The DUF4431 domain-containing protein from an unclassified Erwinia poses a mixed chemical problem: its surface sets aromatic rings and prolines among charged side chains and exposed loop backbone. A binder has to cover the greasy parts without stranding the polar ones, and the candidate here is a helical minibinder of 90 residues. All complexes are computed models, and all binding outcomes are predictions rather than measurements.

Target sequence: MAGILPVAAAKSYLCRMLCGYSRIITPRPDCYSEGSDISLTGTLLRITWPGPPNYESVEQGDEPETYWALKSDKPVCANDAPDWGDEKLLQLTVDPAMYKTHRNLIDQHVRVSGTLLYAETGHHHTPMMIGVGTLAAEPE

Starting binder: MSEKEKFELVLKKLENKGESLKDVYKIVAEAEDEEAIIKTAKEFKEVFKEAGVLEDDNDNEEELLEFHKDFKRMIFYLWIKEIQKKNLGQ

This is the structural model for those sequences.
Amino acid sequence: MAGILPVAAAKSYLCRMLCGYSRIITPRPDCYSEGSDISLTGTLLRITWPGPPNYESVEQGDEPETYWALKSDKPVCANDAPDWGDEKLLQLTVDPAMYKTHRNLIDQHVRVSGTLLYAETGHHHTPMMIGVGTLAAEPE
Amino acid sequence: MSEKEKFELVLKKLENKGESLKDVYKIVAEAEDEEAIIKTAKEFKEVFKEAGVLEDDNDNEEELLEFHKDFKRMIFYLWIKEIQKKNLGQ
Repeated sequence: MAGILPVAAAKSYLCRMLCGYSRIITPRPDCYSEGSDISLTGTLLRITWPGPPNYESVEQGDEPETYWALKSDKPVCANDAPDWGDEKLLQLTVDPAMYKTHRNLIDQHVRVSGTLLYAETGHHHTPMMIGVGTLAAEPE
Repeated sequence: MSEKEKFELVLKKLENKGESLKDVYKIVAEAEDEEAIIKTAKEFKEVFKEAGVLEDDNDNEEELLEFHKDFKRMIFYLWIKEIQKKNLGQ
């Protein structure tokens, strides 16, 4: 074996933490980077999650937080986040007007296009999210 | 051993020390200045070392700042997943 091994590309932040910061994260072509344009189909849901102060249980006194989400037809992976498993539920951030104009799409099959975002605060209830640009019915 | 399996050993060490994902996230997120961030990163990197999963044991301050950022994001991601599973399992 030669005395110099090839530098392995890191897939994720997890790889760099374990293997060292001389490794560079290399985007996988079949996954999304934070801030990428994304277009997904799935079922539009309105979901209530437990919010502050503990984010554990509305029944135990945490505030309810209600957001729209996409239950994606296909799993979604992200280049810059842990590849901990396939993500199929993505919380949506929508323009306030869209809540009024697109409410009829709840529980329907839709196409959501927008920007892939990563969760950063306690109000973000799924690890990956979509900043919605367009939302429309997508008949199966 | 996969990277996920290695990190699961780290999580087990944290659990054995009595630290939940929520607790770990609070500690990491409360480190706001560079000195606190470096101290916190060293403390959690020691858990990786105790778990036997590090290939490179470097305490370079620039890398400790990056470690803190990556670890914080990873712990938050996992905490969200834990909450998500609890809510779906009801």

The first design puts glutamate in place of Lys4 and asparagine in place of Glu66. Lys4, in helix 1, rests against target Trp84; Glu66, in helix 4, pairs with target Arg16 and touches target Tyr21. With both substitutions, predicted binding is far looser, so the starting binder remains the working design. The variant cannot be placed reliably on the target, and neither substitution can be blamed alone.

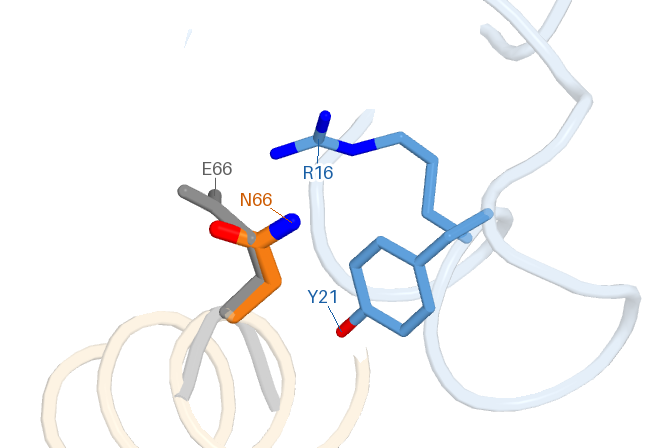
Asparagine (orange) in place of Glu66 (gray), overlaid on the earlier pose, with target Arg16 and Tyr21 (blue). Throughout, dashed lines are the polar contacts of just the one model drawn; the description keeps to bonds found in a majority of the models.

Next comes lysine in place of Glu82, a helix 4 residue with no lasting target contact. The model suggests lower affinity, and the substitution is dropped. The lysine finds no partner either, so contacts do not explain the loss.

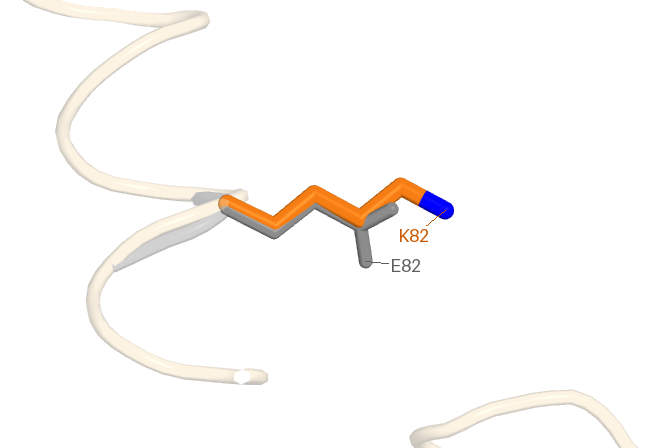
Lysine in place of Glu82, with no target residue near enough to draw.

Arginine in place of Lys4 changes the side chain lying against target Trp84. The predicted outcome is a far tighter binder, which becomes the working design. Arg4 only grazes target Leu14. Elsewhere, binder Tyr25 meets target Tyr55 and binder Lys72 hydrogen-bonds to the backbone of target Glu120, while binder Glu55 releases target Leu18 and Cys19. The benefit may therefore be indirect.

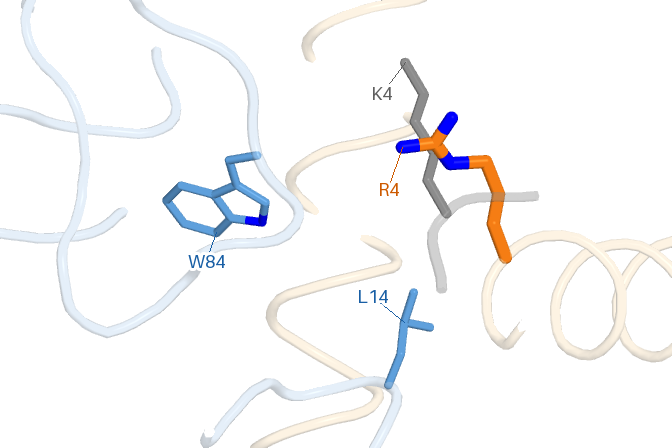
Arginine in place of Lys4, with target Leu14 and Trp84.

Alanine in place of Arg73 alters a helix 4 residue that forms salt bridges with target Glu34 and Glu120, hydrogen-bonds to target Tyr13 and lies against target Tyr118. This seems to hurt predicted binding badly, and Arg73 stays. Ala73 makes only a backbone hydrogen bond to target Trp84, and the binder shifts, suggesting that the long, charged side chain anchors it.

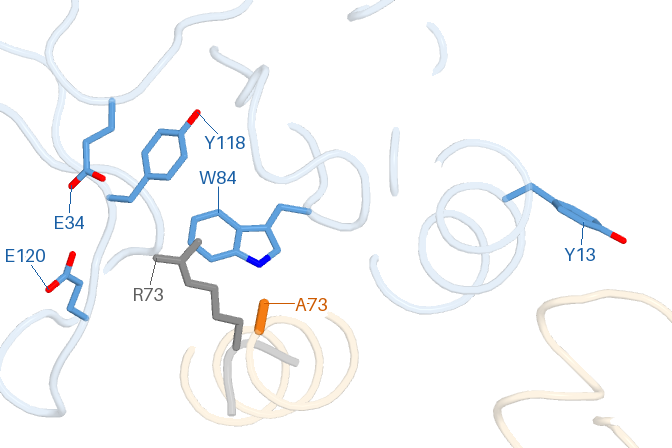
Alanine in place of Arg73, with target Tyr13, Glu34, Trp84, Tyr118 and Glu120.

Binder Asn87, near the end of helix 4, has no stable contact in the working design. If we introduce tyrosine in its place, we see tighter predicted binding, and the substitution is carried forward. Tyr87 lies against target Pro50 and hydrogen-bonds to the backbone of target Val58, while binder Gln84 gains contact with target Trp49. A ring tipped with a hydroxyl plausibly suits this mix of proline and exposed backbone.

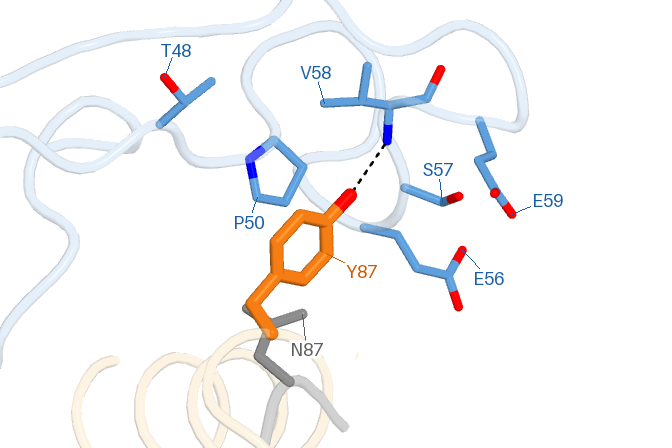
Tyrosine in place of Asn87, with target residues including Pro50, Val58 and Glu59.

Aspartate in place of Glu66 shortens a side chain that pairs with target Arg16. The model leaves affinity about where it was, and the working design stands. Asp66 loses the salt bridge, which apparently contributes little, although a new hydrogen bond from binder Tyr87 to target Glu59 may compensate.

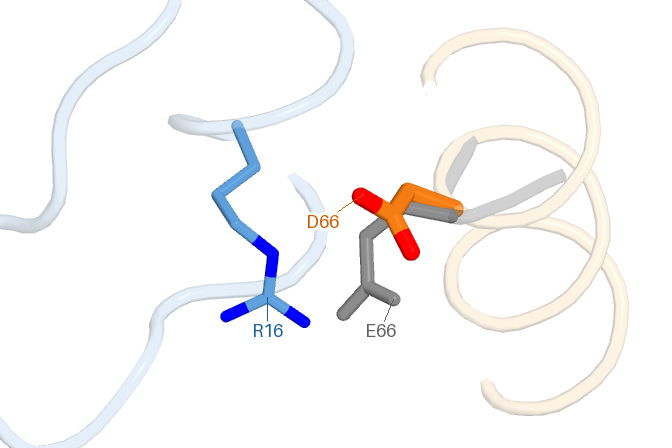
Aspartate in place of Glu66, with target Arg16.

Glutamate in place of Tyr77 replaces a helix 4 ring that contacts target Trp84 and Pro127 and hydrogen-bonds to the backbone of target Gly85. This variant is predicted to be looser than the working design and is set aside. Glu77 still touches the tryptophan and proline, but loses the hydrogen bond and sits near target Glu87, where repulsion probably adds to the cost.

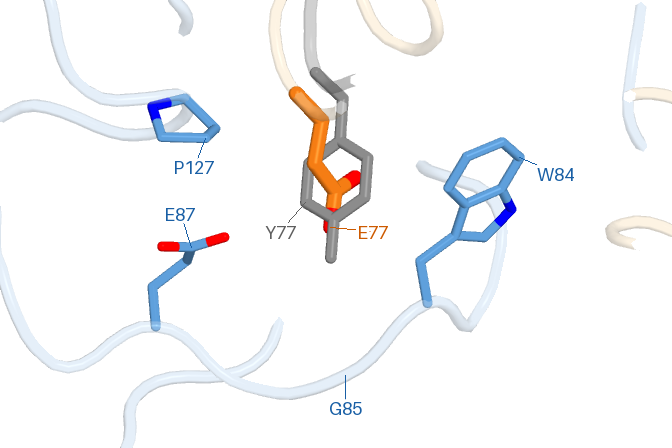
Glutamate in place of Tyr77, with target Trp84, Gly85, Glu87 and Pro127.

Another helix 4 design combines glutamate in place of Asp70 with threonine in place of Phe76. Asp70 pairs with target Arg16 and touches target Tyr13 and Met17; Phe76 covers target Ala119, Glu120 and Thr121. The pair appears to hurt modelled binding and is not kept. Glu70 preserves the aspartate's contacts, whereas Thr76 scarcely reaches its loop. Lost aromatic packing is the likelier cause, though neither substitution is tested alone.

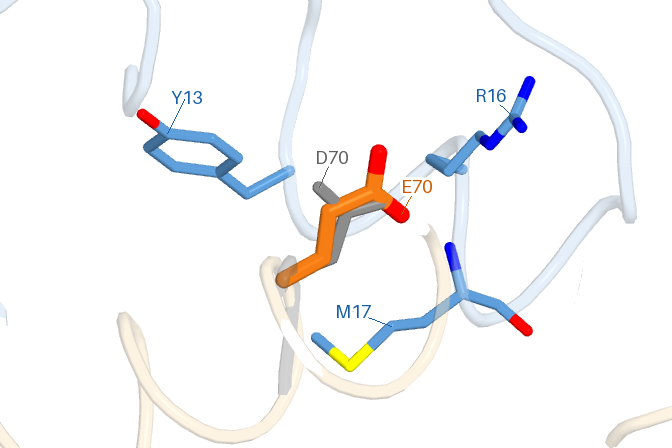
Glutamate in place of Asp70, with target Tyr13, Arg16 and Met17.

Binder Lys81, also in helix 4, forms a salt bridge with target Glu87. With valine in its place, predicted binding is much looser, so lysine stays. Val81 just brushes target Pro127, and the loss probably reflects leaving the target's carboxylate without its positive partner.

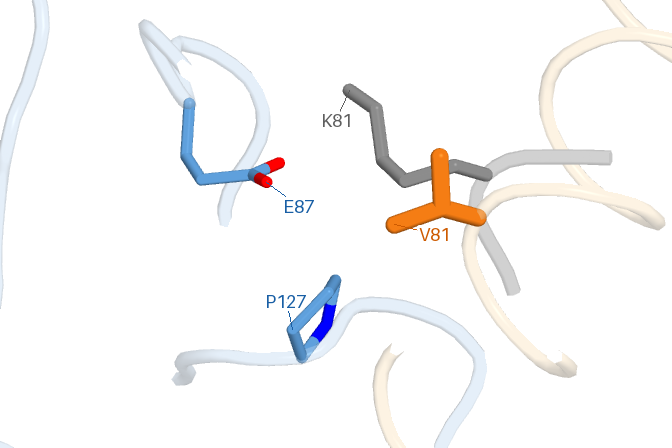
Valine in place of Lys81, with target Glu87 and Pro127.

Leucine in place of Ile80 reshapes the neighboring side chain, which sits on target His125, Thr126 and Pro127. The model puts affinity far lower, and isoleucine is retained. Leu80 keeps the histidine and proline contacts but misses the threonine. Since the two side chains are isomers, this patch seems sensitive to where the chain branches.

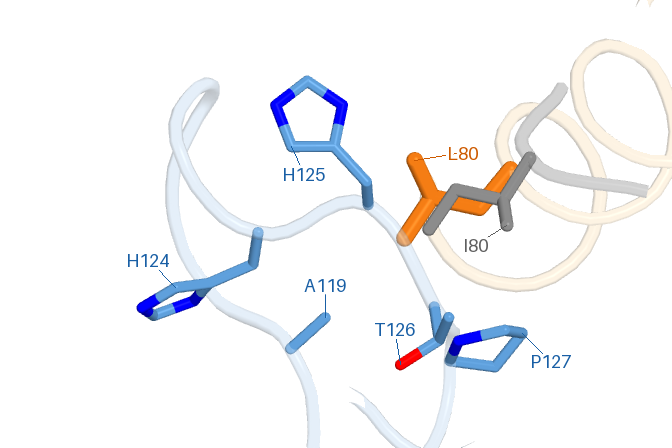
Leucine in place of Ile80, with target Ala119 and His124 through Pro127.

Alanine in place of Arg4 trims a residue that only skims target Leu14 and Asp83. The expected result is a far looser binder, and Arg4 stays. Ala4 still grazes the leucine, so direct contacts explain little. Arginine may help offset the nearby acidic surface, but charge alone cannot account for its advantage over lysine.

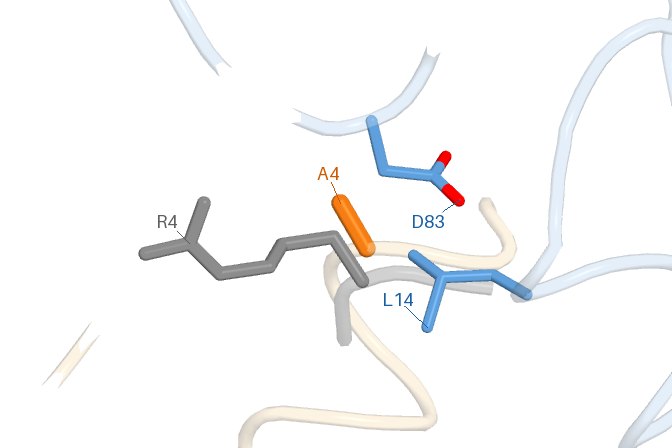
Alanine in place of Arg4, with target Leu14 and Asp83.

Asparagine in place of Gln84 shortens a helix 4 amide that leans on target Trp49 and hydrogen-bonds to the backbone of target His125. It seems neutral for predicted binding and is not adopted. Asn84 keeps the backbone bond and now hydrogen-bonds to the tryptophan, so either amide appears to serve.

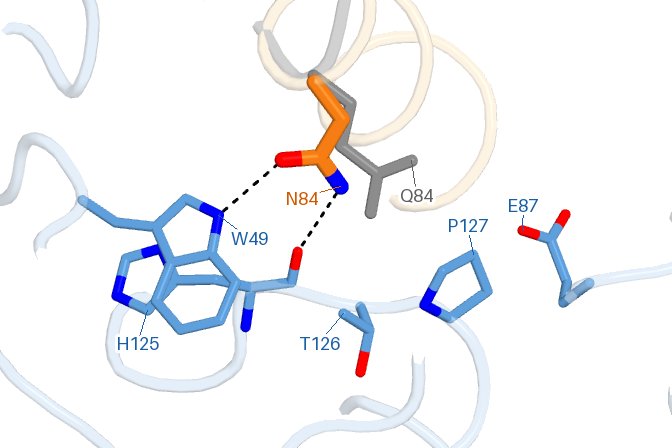
Asparagine in place of Gln84, with target residues including Trp49 and His125.

The next design has lysine in place of Glu3 and tyrosine in place of His68. Glu3, in helix 1, touches target Leu14, Cys15 and Leu18 and lies near the like charge of target Asp83; His68, in helix 4, has no persistent contact. Together they give tighter predicted binding, and both enter the working design. Lys3 lightly touches target Asp83, and Tyr68 remains unengaged. Binder Lys6 and Phe7 lose contacts around target Leu14 to Leu18, while binder Lys26, Glu32 and Arg73 gain target Tyr55, Thr121 and the Asp80 backbone, respectively. Relief of repulsion is plausible, but the credit cannot be divided.

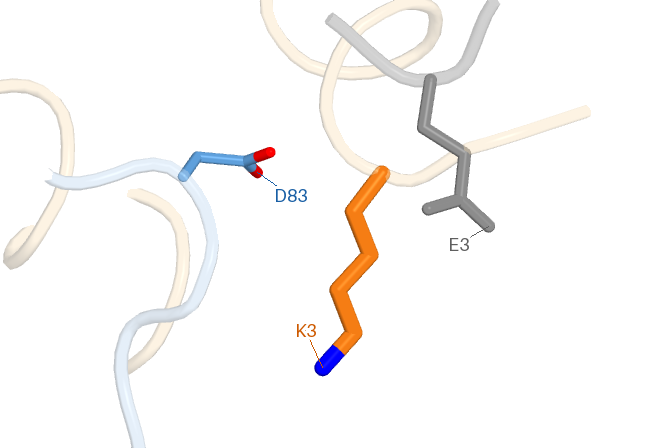
Lysine in place of Glu3, with target Asp83 and the earlier binder overlaid on the new pose.

Leucine in place of Glu19 changes a binder loop residue with no regular partner on the target. Computed affinity stays about level, and Glu19 is kept. Leu19 makes no lasting contact either, which probably explains the indifference.

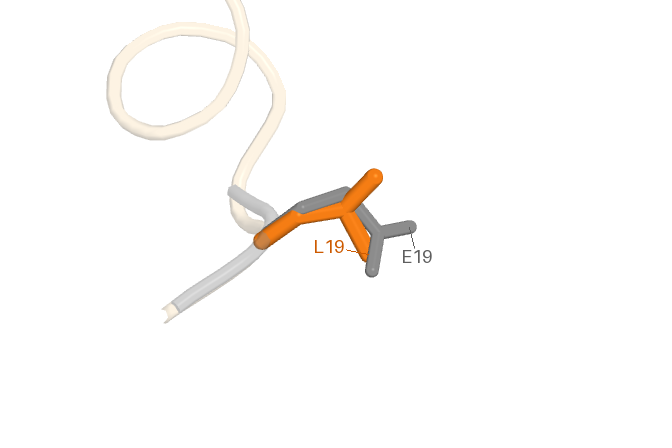
Leucine in place of Glu19, with no target residue near enough to draw.

Tyrosine in place of Lys22 comes together with valine in place of Arg73. Lys22, in helix 2, touches target Asn54 and pairs with target Glu56; Arg73 now engages the target's Glu34, Asp80 backbone, Trp84 and Tyr118. The variant is predicted to be far looser and is discarded. Tyr22 hydrogen-bonds to target Asn54 but forms no salt bridge, Val73 touches only target Trp84, and the binder moves. The earlier alanine result implicates position 73, though both substitutions may contribute.

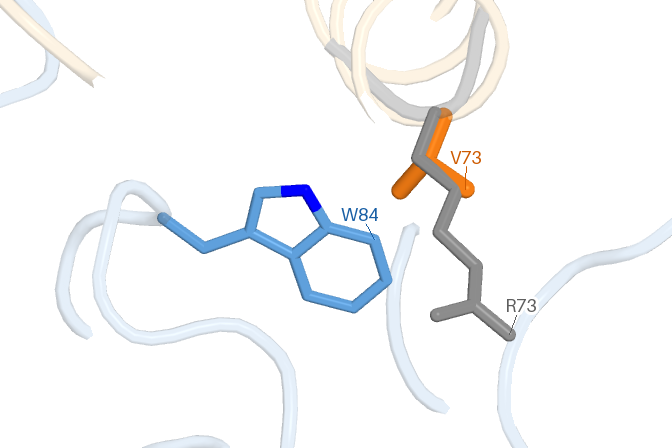
Valine in place of Arg73, with target Trp84 and the earlier binder overlaid on the new pose.

Isoleucine in place of Glu66 revisits a position that by now has no consistent target contact. It looks neutral in the model, and the working design is unchanged. Ile66 also finds no partner; taken with the aspartate result, this suggests a tolerant position.

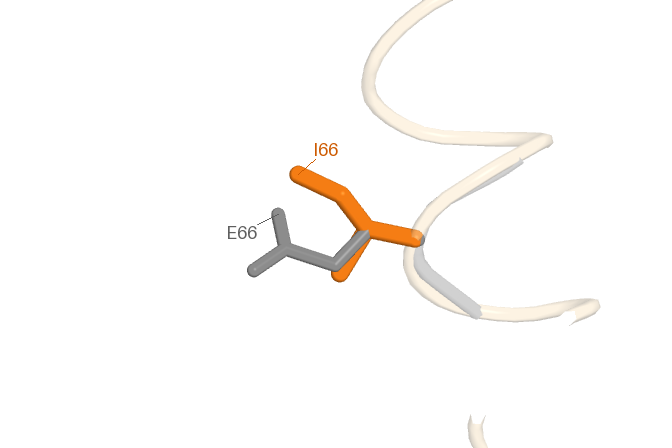
Isoleucine in place of Glu66, with the earlier binder overlaid on the new pose and no target residue near enough to draw.

Arginine in place of Lys72 is paired with threonine in place of Arg73. Lys72 bonds to the backbone of target Glu120, and Arg73 holds its network around target Glu34. If we introduce both, predicted binding loosens, and neither is kept. Arg72 hardly reaches target Glu120, and Thr73 contacts only target Trp84. An arginine one position earlier apparently cannot stand in for Arg73, although the two effects are not separated.

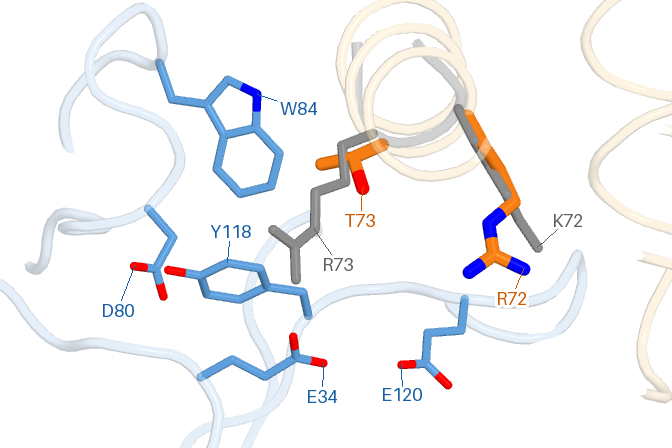
Arginine in place of Lys72 and threonine in place of Arg73, with target Glu34, Asp80, Trp84, Tyr118 and Glu120.

The best design overall carries Lys3, Arg4, Tyr68 and Tyr87. It is predicted to bind far better than the starting binder, and its interface is modelled with confidence.

Final sequence: MSKREKFELVLKKLENKGESLKDVYKIVAEAEDEEAIIKTAKEFKEVFKEAGVLEDDNDNEEELLEFYKDFKRMIFYLWIKEIQKKYLGQ

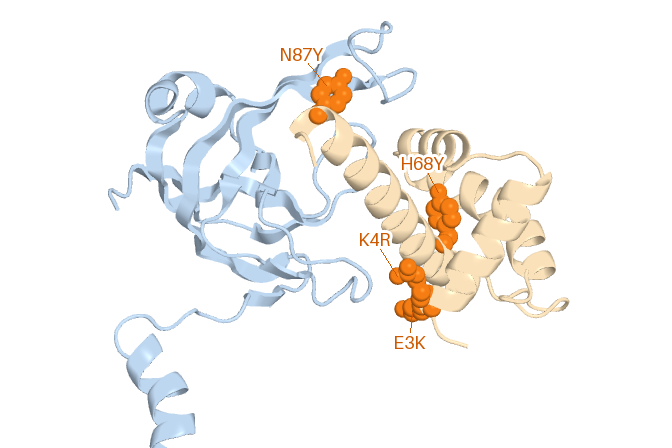
The whole final complex, with the target pale blue, the binder pale orange and the substituted side chains as orange spheres.

The predictions favor a binder that lays helix 4 along the target's loops and meets their acids with long, positive side chains: Arg73 for target Glu34, and Lys81 for target Glu87. Between these they favor closely fitted packing, with Tyr77 on target Trp84 and Pro127, Ile80 on target His125 through Pro127, and probably Phe76 on target Ala119 through Thr121. Farther along, either amide serves at binder position 84, and Tyr87 extends the interface to target Pro50. Helix 2 adds contacts with target Asn54 through Glu56, while the starting contacts with target Tyr13 through Arg23 are absent from the final model.

The predictions also favor Arg4, and Lys3 together with Tyr68, though none makes a firm contact. Binder positions 19 and 66 appear tolerant, but the cost of lysine at binder position 82 shows that a residue without contacts is not always free to change. The changes to avoid in the binder are a short side chain at 4, 73 or 81, an acid at 77, and leucine in place of Ile80.